# Design review: an antibody Fv against 2-iminobutanoate/2-iminopropanoate deaminase

Target, 2-iminobutanoate/2-iminopropanoate deaminase: MFKVIQTNKVASPLGPYVQGSIFNNIMFISGQIGLNKKYNFLNKNITEETMFILNNINHILQEGEFKVNNIIKTTVYVTDIHDLKKINIAYENFFLNHNSKFPTRSCVQVVNLPYGANLEIEAIAMKNL

Starting Fv: VH: EVQLVESGGGLVQPGGSLRLSCAASGFTISDYNMSWVRQAPGKGLEWVSVITNRGSIGYADSVKGRFTISRHNSKNTLYLQMNSLRAEDTAVYYCARLGQPDRVWGQGTTVTVSS VL: DIVMTQSPSFLSASVGDRVTITCRASQGIVDYLAWYQQKPGKAPKLLIYAADKLESGVPSRFSGSGSGTEFTLTISSLQPEDFATYYCQQSFSIYSITFGQGTKLEIK

A model of the two together, with the target as the first chain:
């Protein structure tokens, strides 16, 4: 059973994608960048940017009736790997704030991200059947 | 029904020690971040310490090295061991669950540090 | 540590008034802000979480707004039971939670 997820609590897609897709008990969440609903970038403080991105992922989860604790995988794309220590602090705070276990994770440095973003995070979530 | 009940407060001399307890019911404390928050007479709220659902611990600078947070999971009880007490530690001490979305507070237990 | 600054520290108002209390964070905290009401001798009571979400059982005359560094608690029509002290609290940093200094709201 396939379902598209979109919420007005997160900026509308800036291209040909949806915010999230559910197939049965699995949700795929498109990469989020530090863009608010007014299309202003939060890119001056990587700690705030990280928390904002993860909070947007949570809005998408909530629209599909998933919880943060359902996240099983994240992928973190950075343009500067030296930010990872600060990103990890905010990332840990996010999952602890939501009473969640940590998911599996990959982190890679890339040359560029869409619209000059510093950070992008995508996620996969799974409910129990 | 979710409830937190603090105990162990009292009058103590400077340099003394006390151990506060917080009994929890209606939820399992090891599943949540559990905090101590204090309020001196006529003053605002001051966070003291946290033990997270993963067992990691944080302290406010004002108590670091003197206070120790812990929990006993089978008793569903949070503790605060307070050593080397000072007059400025005089406060009502609250046990609290402060993570999003649900917050729960106990009624507080009073600690008075006075010579 | 993230410093939370409330304004005003003291407010005198009449029943039926619209009241606004502001909280400013020393760095961006997204929406990781809560508002509490505290009456003398009682534990704080949660009013608003996630900056703008009303806690279950809290009257709809309470509302929250803001994001980033500036946040507002509004009481649209003050009632006698609303005279209390109000605190904001950030949970952006779980290892260093901080509260505003409080706003005492008194009846005129």

The site comprised two helical stretches of the target, T47 to N55 and E92 to H98, and the loop from N99 to F102. The light chain faced the helices, while the heavy chain met L96, N97 and the loop. Numbering is sequential along each chain, not by an antibody scheme.

All structures were predicted, and every effect on binding was judged from the modelled interface, not measured.

## Trial 1: light-chain I to L at position 94

Light-chain I94, in CDR-L3, lay against target L96 and hydrogen-bonded through its backbone to N93. With leucine there, predicted binding was far weaker than for the starting design, which remained the running best.

The leucine touched target L96 and N97, but the bond to N93 disappeared, as did light-chain Y32's contact with H98. Since the two side chains are isomers, shape probably mattered here.

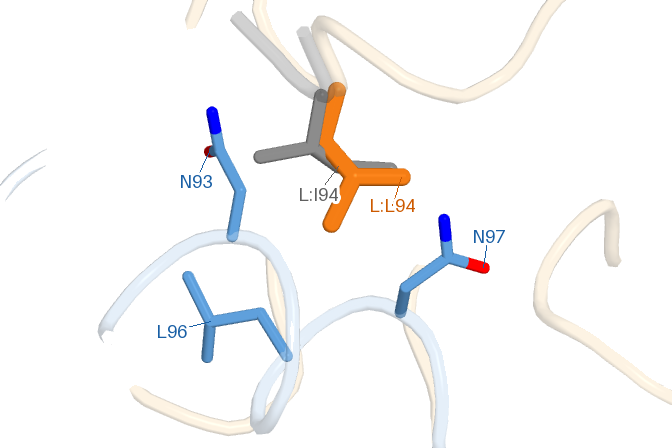
Light-chain I to L at position 94 near target N93, L96 and N97, with the old side chain gray, the new one orange and target residues blue. The close-ups each come from a single predicted structure, whose polar contacts are dashed; only those that persist from model to model count as bonds in the text.

## Trial 2: light-chain I to S at position 94 and Y to I at position 95

Beside light-chain I94 and its contacts with target N93 and L96, light-chain Y95 hydrogen-bonded to E92 and rested against E92 and L96. For the double mutant, predicted association was strongly disfavored relative to the running best, and it was dropped.

The complex could not be placed reliably, so no new contacts could be read. Losing nonpolar bulk around target L96 may have contributed, but the mutations could not be judged separately.

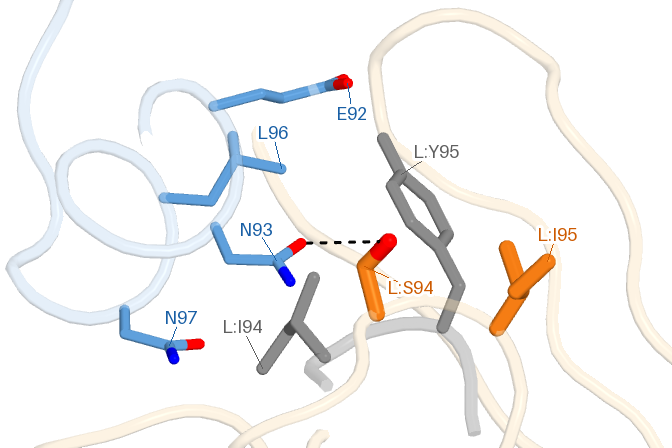
Light-chain I to S at position 94 and Y to I at position 95, with target E92, N93, L96 and N97.

## Trial 3: heavy-chain N to L at position 53

Heavy-chain N53, in CDR-H2, only grazed target L96, N99 and S100. The leucine variant was predicted to bind the target better and became the running best.

The leucine settled against target L96 and N99. Replacing a loosely engaged amide with a nonpolar side chain probably helped bury L96.

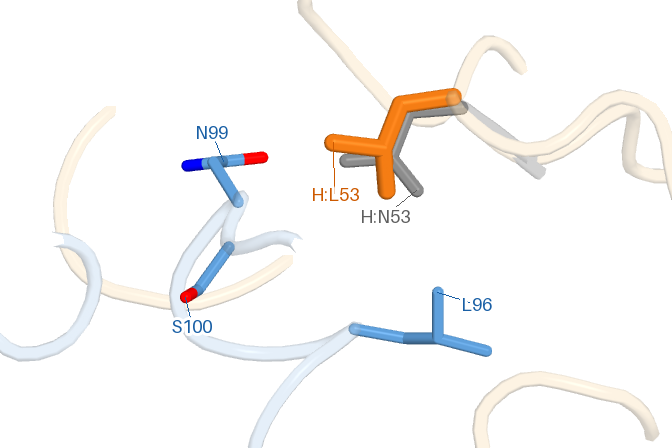
Heavy-chain N to L at position 53, with target L96, N99 and S100.

## Trial 4: heavy-chain R to V at position 54

Heavy-chain R54 lay against target L96 and F102. The valine variant was predicted to be probably tighter than the running best and was carried forward.

Valine kept both contacts and added target K101, while light-chain F92 gained a backbone hydrogen bond to N93. A compact, uncharged side chain plausibly suited these hydrophobic partners and avoided a positive charge near K101.

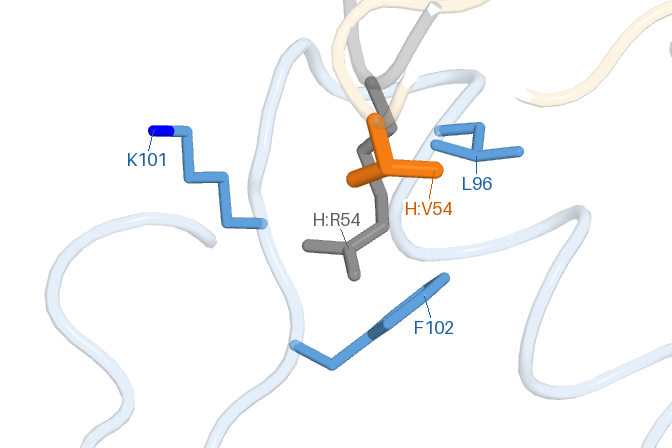
Heavy-chain R to V at position 54, with target L96, K101 and F102.

## Trial 5: heavy-chain S to L at position 56

Heavy-chain S56 had only marginal contact with target E92. The leucine variant was expected to bind less tightly than the running best and was not kept.

Leucine engaged target E92 no more closely. Light-chain F92 picked up T47 but lost its backbone bond to N93. The added hydrophobic bulk apparently found nothing to cover beside a carboxylate.

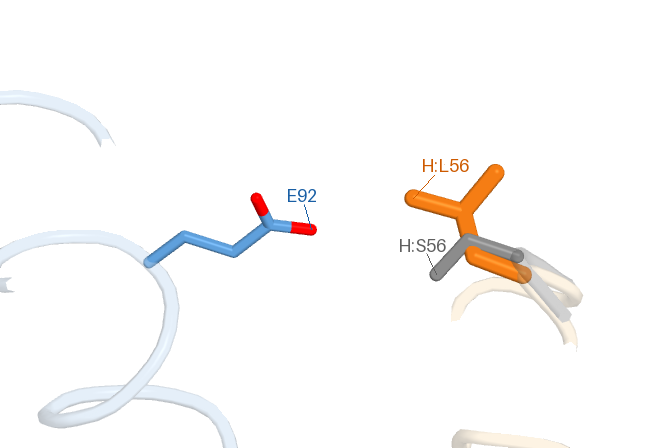
Heavy-chain S to L at position 56, with target E92.

## Trial 6: heavy-chain N to A at position 33

Heavy-chain N33, in CDR-H1, hydrogen-bonded to the backbone of target L96. With alanine in place, the target was predicted to be engaged about as well as by the running best, so N33 stayed.

Alanine made no lasting contact, and light-chain F92 lost its bond to target N93. Meanwhile, heavy-chain Q100 reached H98 and light-chain F92 reached T47. Either these gains compensated or the lost bonds contributed little.

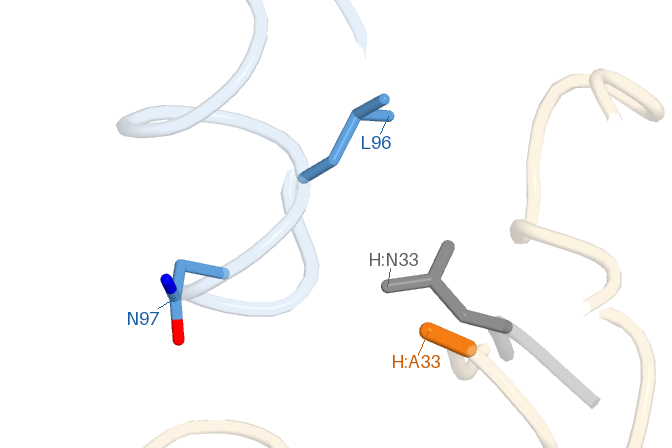
Heavy-chain N to A at position 33, with target L96 and N97.

## Trial 7: heavy-chain L to N at position 53 and light-chain Y to F at position 95

Heavy-chain L53 now rested against target L96, N99 and S100, while light-chain Y95 hydrogen-bonded to E92 and contacted L96. Against the running best, the double mutant was predicted to bind more weakly and was set aside.

The asparagine only skimmed target L96 and the loop. Phenylalanine kept the packing against E92 and L96 but lacked the hydroxyl for the hydrogen bond. Trial 3 suggested that the reversion alone could explain a decline, leaving the hydroxyl's value uncertain.

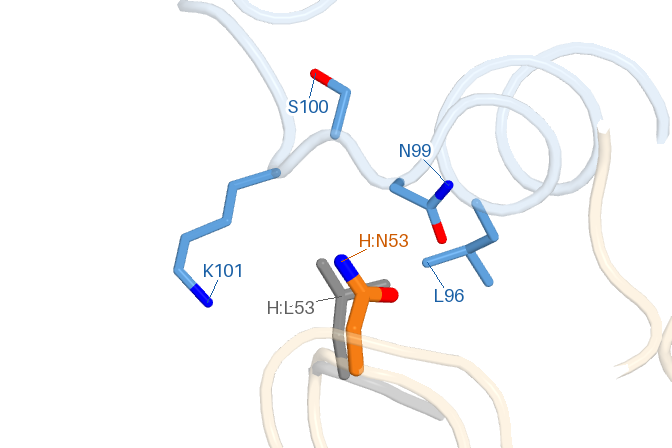
Heavy-chain L to N at position 53, with target L96, N99, S100 and K101.

## Trial 8: heavy-chain P to Q at position 101 and light-chain Y to E at position 95

Heavy-chain P101, in CDR-H3, brushed target N99, and light-chain Y95 contacted E92 and L96. For the binder carrying both mutations, predicted association was on par with the running best, which was retained.

The glutamine stayed peripheral, and the glutamate gave up tyrosine's contacts and put like charge near target E92. Heavy-chain Q100 lost its backbone bond to N99 but engaged N97 and H98 more closely. That shift may have offset a penalty, or Y95 may have been less important than its contacts implied.

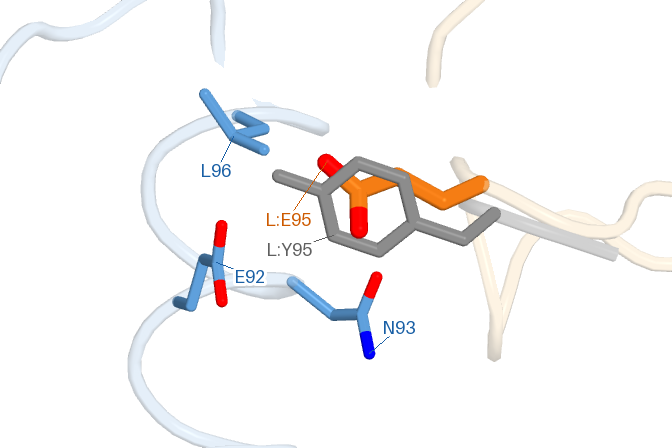
Light-chain Y to E at position 95, with target E92, N93 and L96.

## Trial 9: light-chain Y to F at position 32 and F to Y at position 92

Light-chain Y32, in CDR-L1, lay against target M51, N55 and N97 and hydrogen-bonded to N55 and H98. Light-chain F92 touched E48 and M51, with a backbone bond to N93. The double mutant was predicted to bind the target far worse and was discarded.

The new F32 contacted target M51, N55, F94 and H98 without hydrogen bonding, and Y92 retained only M51. Removing a bonded hydroxyl and adding one near a methionine could each have been costly, but neither mutation was tested alone.

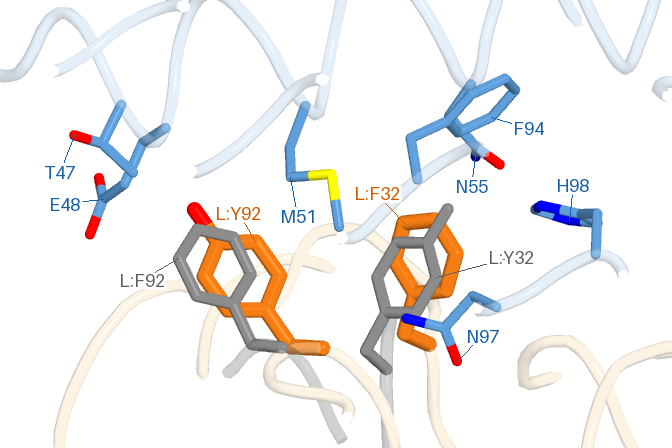
Light-chain Y to F at position 32 and F to Y at position 92, with target residues including E48, M51, N55 and H98.

## Trial 10: light-chain I to T at position 94

Light-chain I94 touched target N93 and L96 and kept its backbone bond to N93. The threonine variant was predicted to be probably much looser than the running best, so isoleucine stayed.

Threonine preserved those contacts and added hydrogen bonds to target N93. Light-chain G28 gained a backbone bond to E48, while light-chain Y32 lost its bond to N55. The contacts alone did not explain so large a decline. Together with trial 1, it suggested a need for both isoleucine's branching and its nonpolar surface.

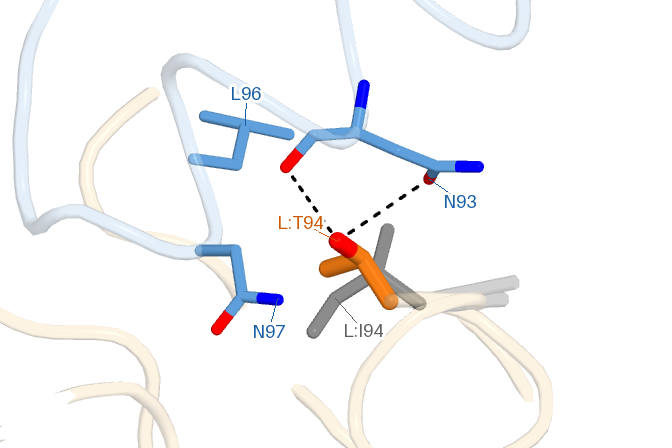
Light-chain I to T at position 94, with target N93, L96 and N97.

## Trial 11: heavy-chain L to E at position 53

Heavy-chain L53 covered target L96, N99 and S100. The glutamate variant was expected to bind far less tightly than the running best and was not adopted.

Glutamate still touched target L96 and N99 and hydrogen-bonded to the S100 backbone. However, heavy-chain V54 lost K101 and F102, and light-chain F92 lost its bond to N93. Partly burying a charge beside L96 probably cost more than the new bonding returned, consistent with leucine's advantage over asparagine.

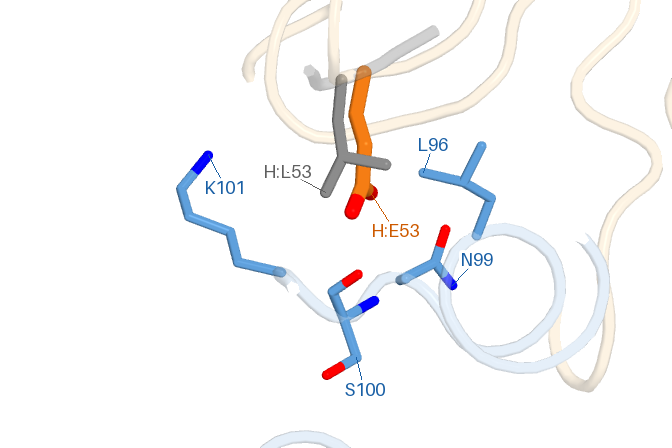
Heavy-chain L to E at position 53, with target L96, N99, S100 and K101.

## Trial 12: heavy-chain Q to Y at position 100 and P to V at position 101

Heavy-chain Q100 hydrogen-bonded through its backbone to target N99 and to the backbone of N97, while heavy-chain P101 grazed N99. With both mutations in place, predicted engagement was better, and this variant became the running best.

Tyrosine kept the backbone pairing with target N97 and lay against N97 and H98, although the N99 bond was lost. Valine had no persistent contact. The ring may have added useful packing, but replacing proline could also have relaxed the loop, so the gain belonged to the pair.

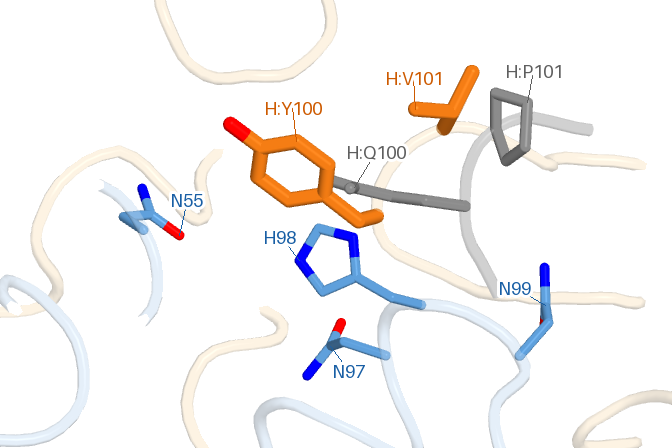
Heavy-chain Q to Y at position 100 and P to V at position 101, with target N55, N97, H98 and N99.

## Trial 13: heavy-chain D to R at position 31 and Y to L at position 32

Heavy-chain D31 lightly touched target N99, and heavy-chain Y32 rested against it. Compared with the running best, this variant was predicted to bind about the same and was not carried forward.

Arginine found no stable partner, leucine maintained the contact with target N99, and heavy-chain Y100 gained a further backbone bond to N97. This edge of the interface appeared tolerant of different charges and shapes.

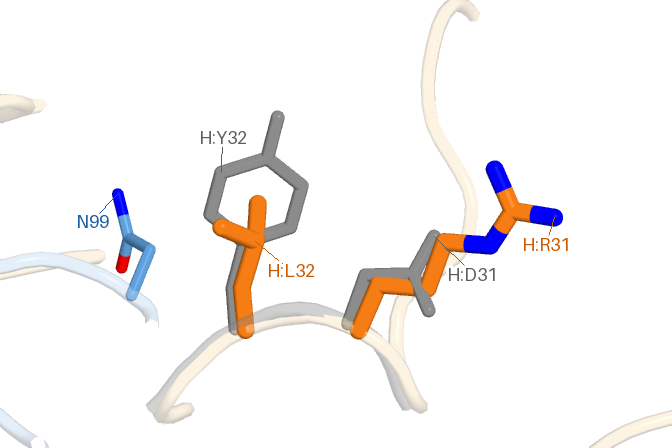
Heavy-chain D to R at position 31 and Y to L at position 32, with target N99.

## Trial 14: light-chain G to Y at position 28

Light-chain G28, in CDR-L1, made glancing contact with target E48. For the tyrosine variant, predicted association was disfavored relative to the running best, and glycine was retained.

The ring lay against target E48, but light-chain F92 lost that residue and light-chain V30 lost F52. The added bulk seemed to displace existing packing.

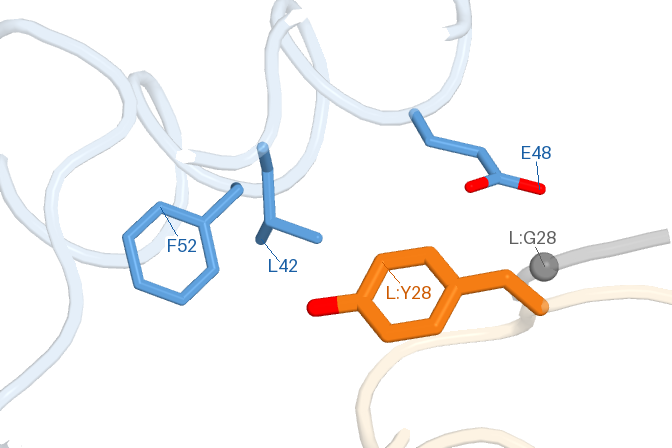
Light-chain G to Y at position 28, with target L42, E48 and F52.

## Trial 15: heavy-chain D to Y at position 102

Heavy-chain D102, in CDR-H3, only just reached target N99. The tyrosine variant was predicted to bind the target far worse and was dropped.

Tyrosine made no sustained contact. Light-chain Y32 traded its hydrogen bond to target H98 for simple packing, and light-chain S91 lost a hydrogen bond to N97. The effect was probably indirect, perhaps because aspartate supported the shape of CDR-H3 beside the light chain.

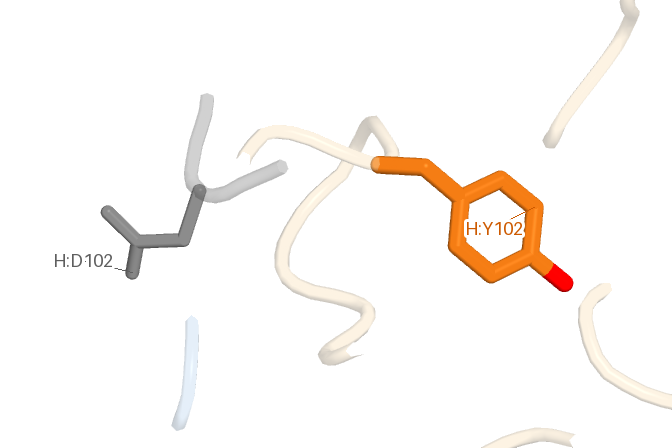
Heavy-chain D to Y at position 102, with the old binder laid onto the new pose and no target residue close enough to be drawn.

## The final design

The best design overall came from trial 12: VH: EVQLVESGGGLVQPGGSLRLSCAASGFTISDYNMSWVRQAPGKGLEWVSVITLVGSIGYADSVKGRFTISRHNSKNTLYLQMNSLRAEDTAVYYCARLGYVDRVWGQGTTVTVSS VL: DIVMTQSPSFLSASVGDRVTITCRASQGIVDYLAWYQQKPGKAPKLLIYAADKLESGVPSRFSGSGSGTEFTLTISSLQPEDFATYYCQQSFSIYSITFGQGTKLEIK

It carried four heavy-chain mutations: N to L at position 53, R to V at position 54, Q to Y at position 100 and P to V at position 101. It was predicted to bind far better than the starting design, with a confidently modelled interface.

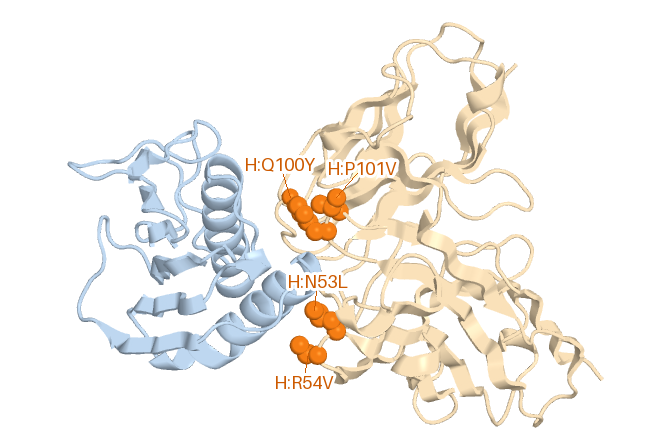
The final complex, with the target pale blue, the binder pale orange and side chains that differ from the start as orange spheres.

## What the target wants from a binder

The predictions favored nonpolar cover around target L96 and F102: leucine at heavy-chain 53, compact valine at heavy-chain 54 and specifically isoleucine at light-chain 94. At target N97 and H98, they favored heavy-chain Y100 paired with V101, preserving the backbone bond to N97. Along the helices, they favored keeping light-chain Y32, whose ring met M51 and whose hydrogen bonds reached N55 and H98, together with F92 against E48 and M51.

Heavy-chain positions 31 to 33 and light-chain 95 looked more tolerant, although most of that evidence came from paired mutations. The predictions argued against polar or charged side chains at heavy-chain 53 and light-chain 94, added bulk at heavy-chain 56 or light-chain 28, and replacing heavy-chain D102 with tyrosine. Extra hydrogen bonds did not make up for losing well-fitted nonpolar side chains beside target L96.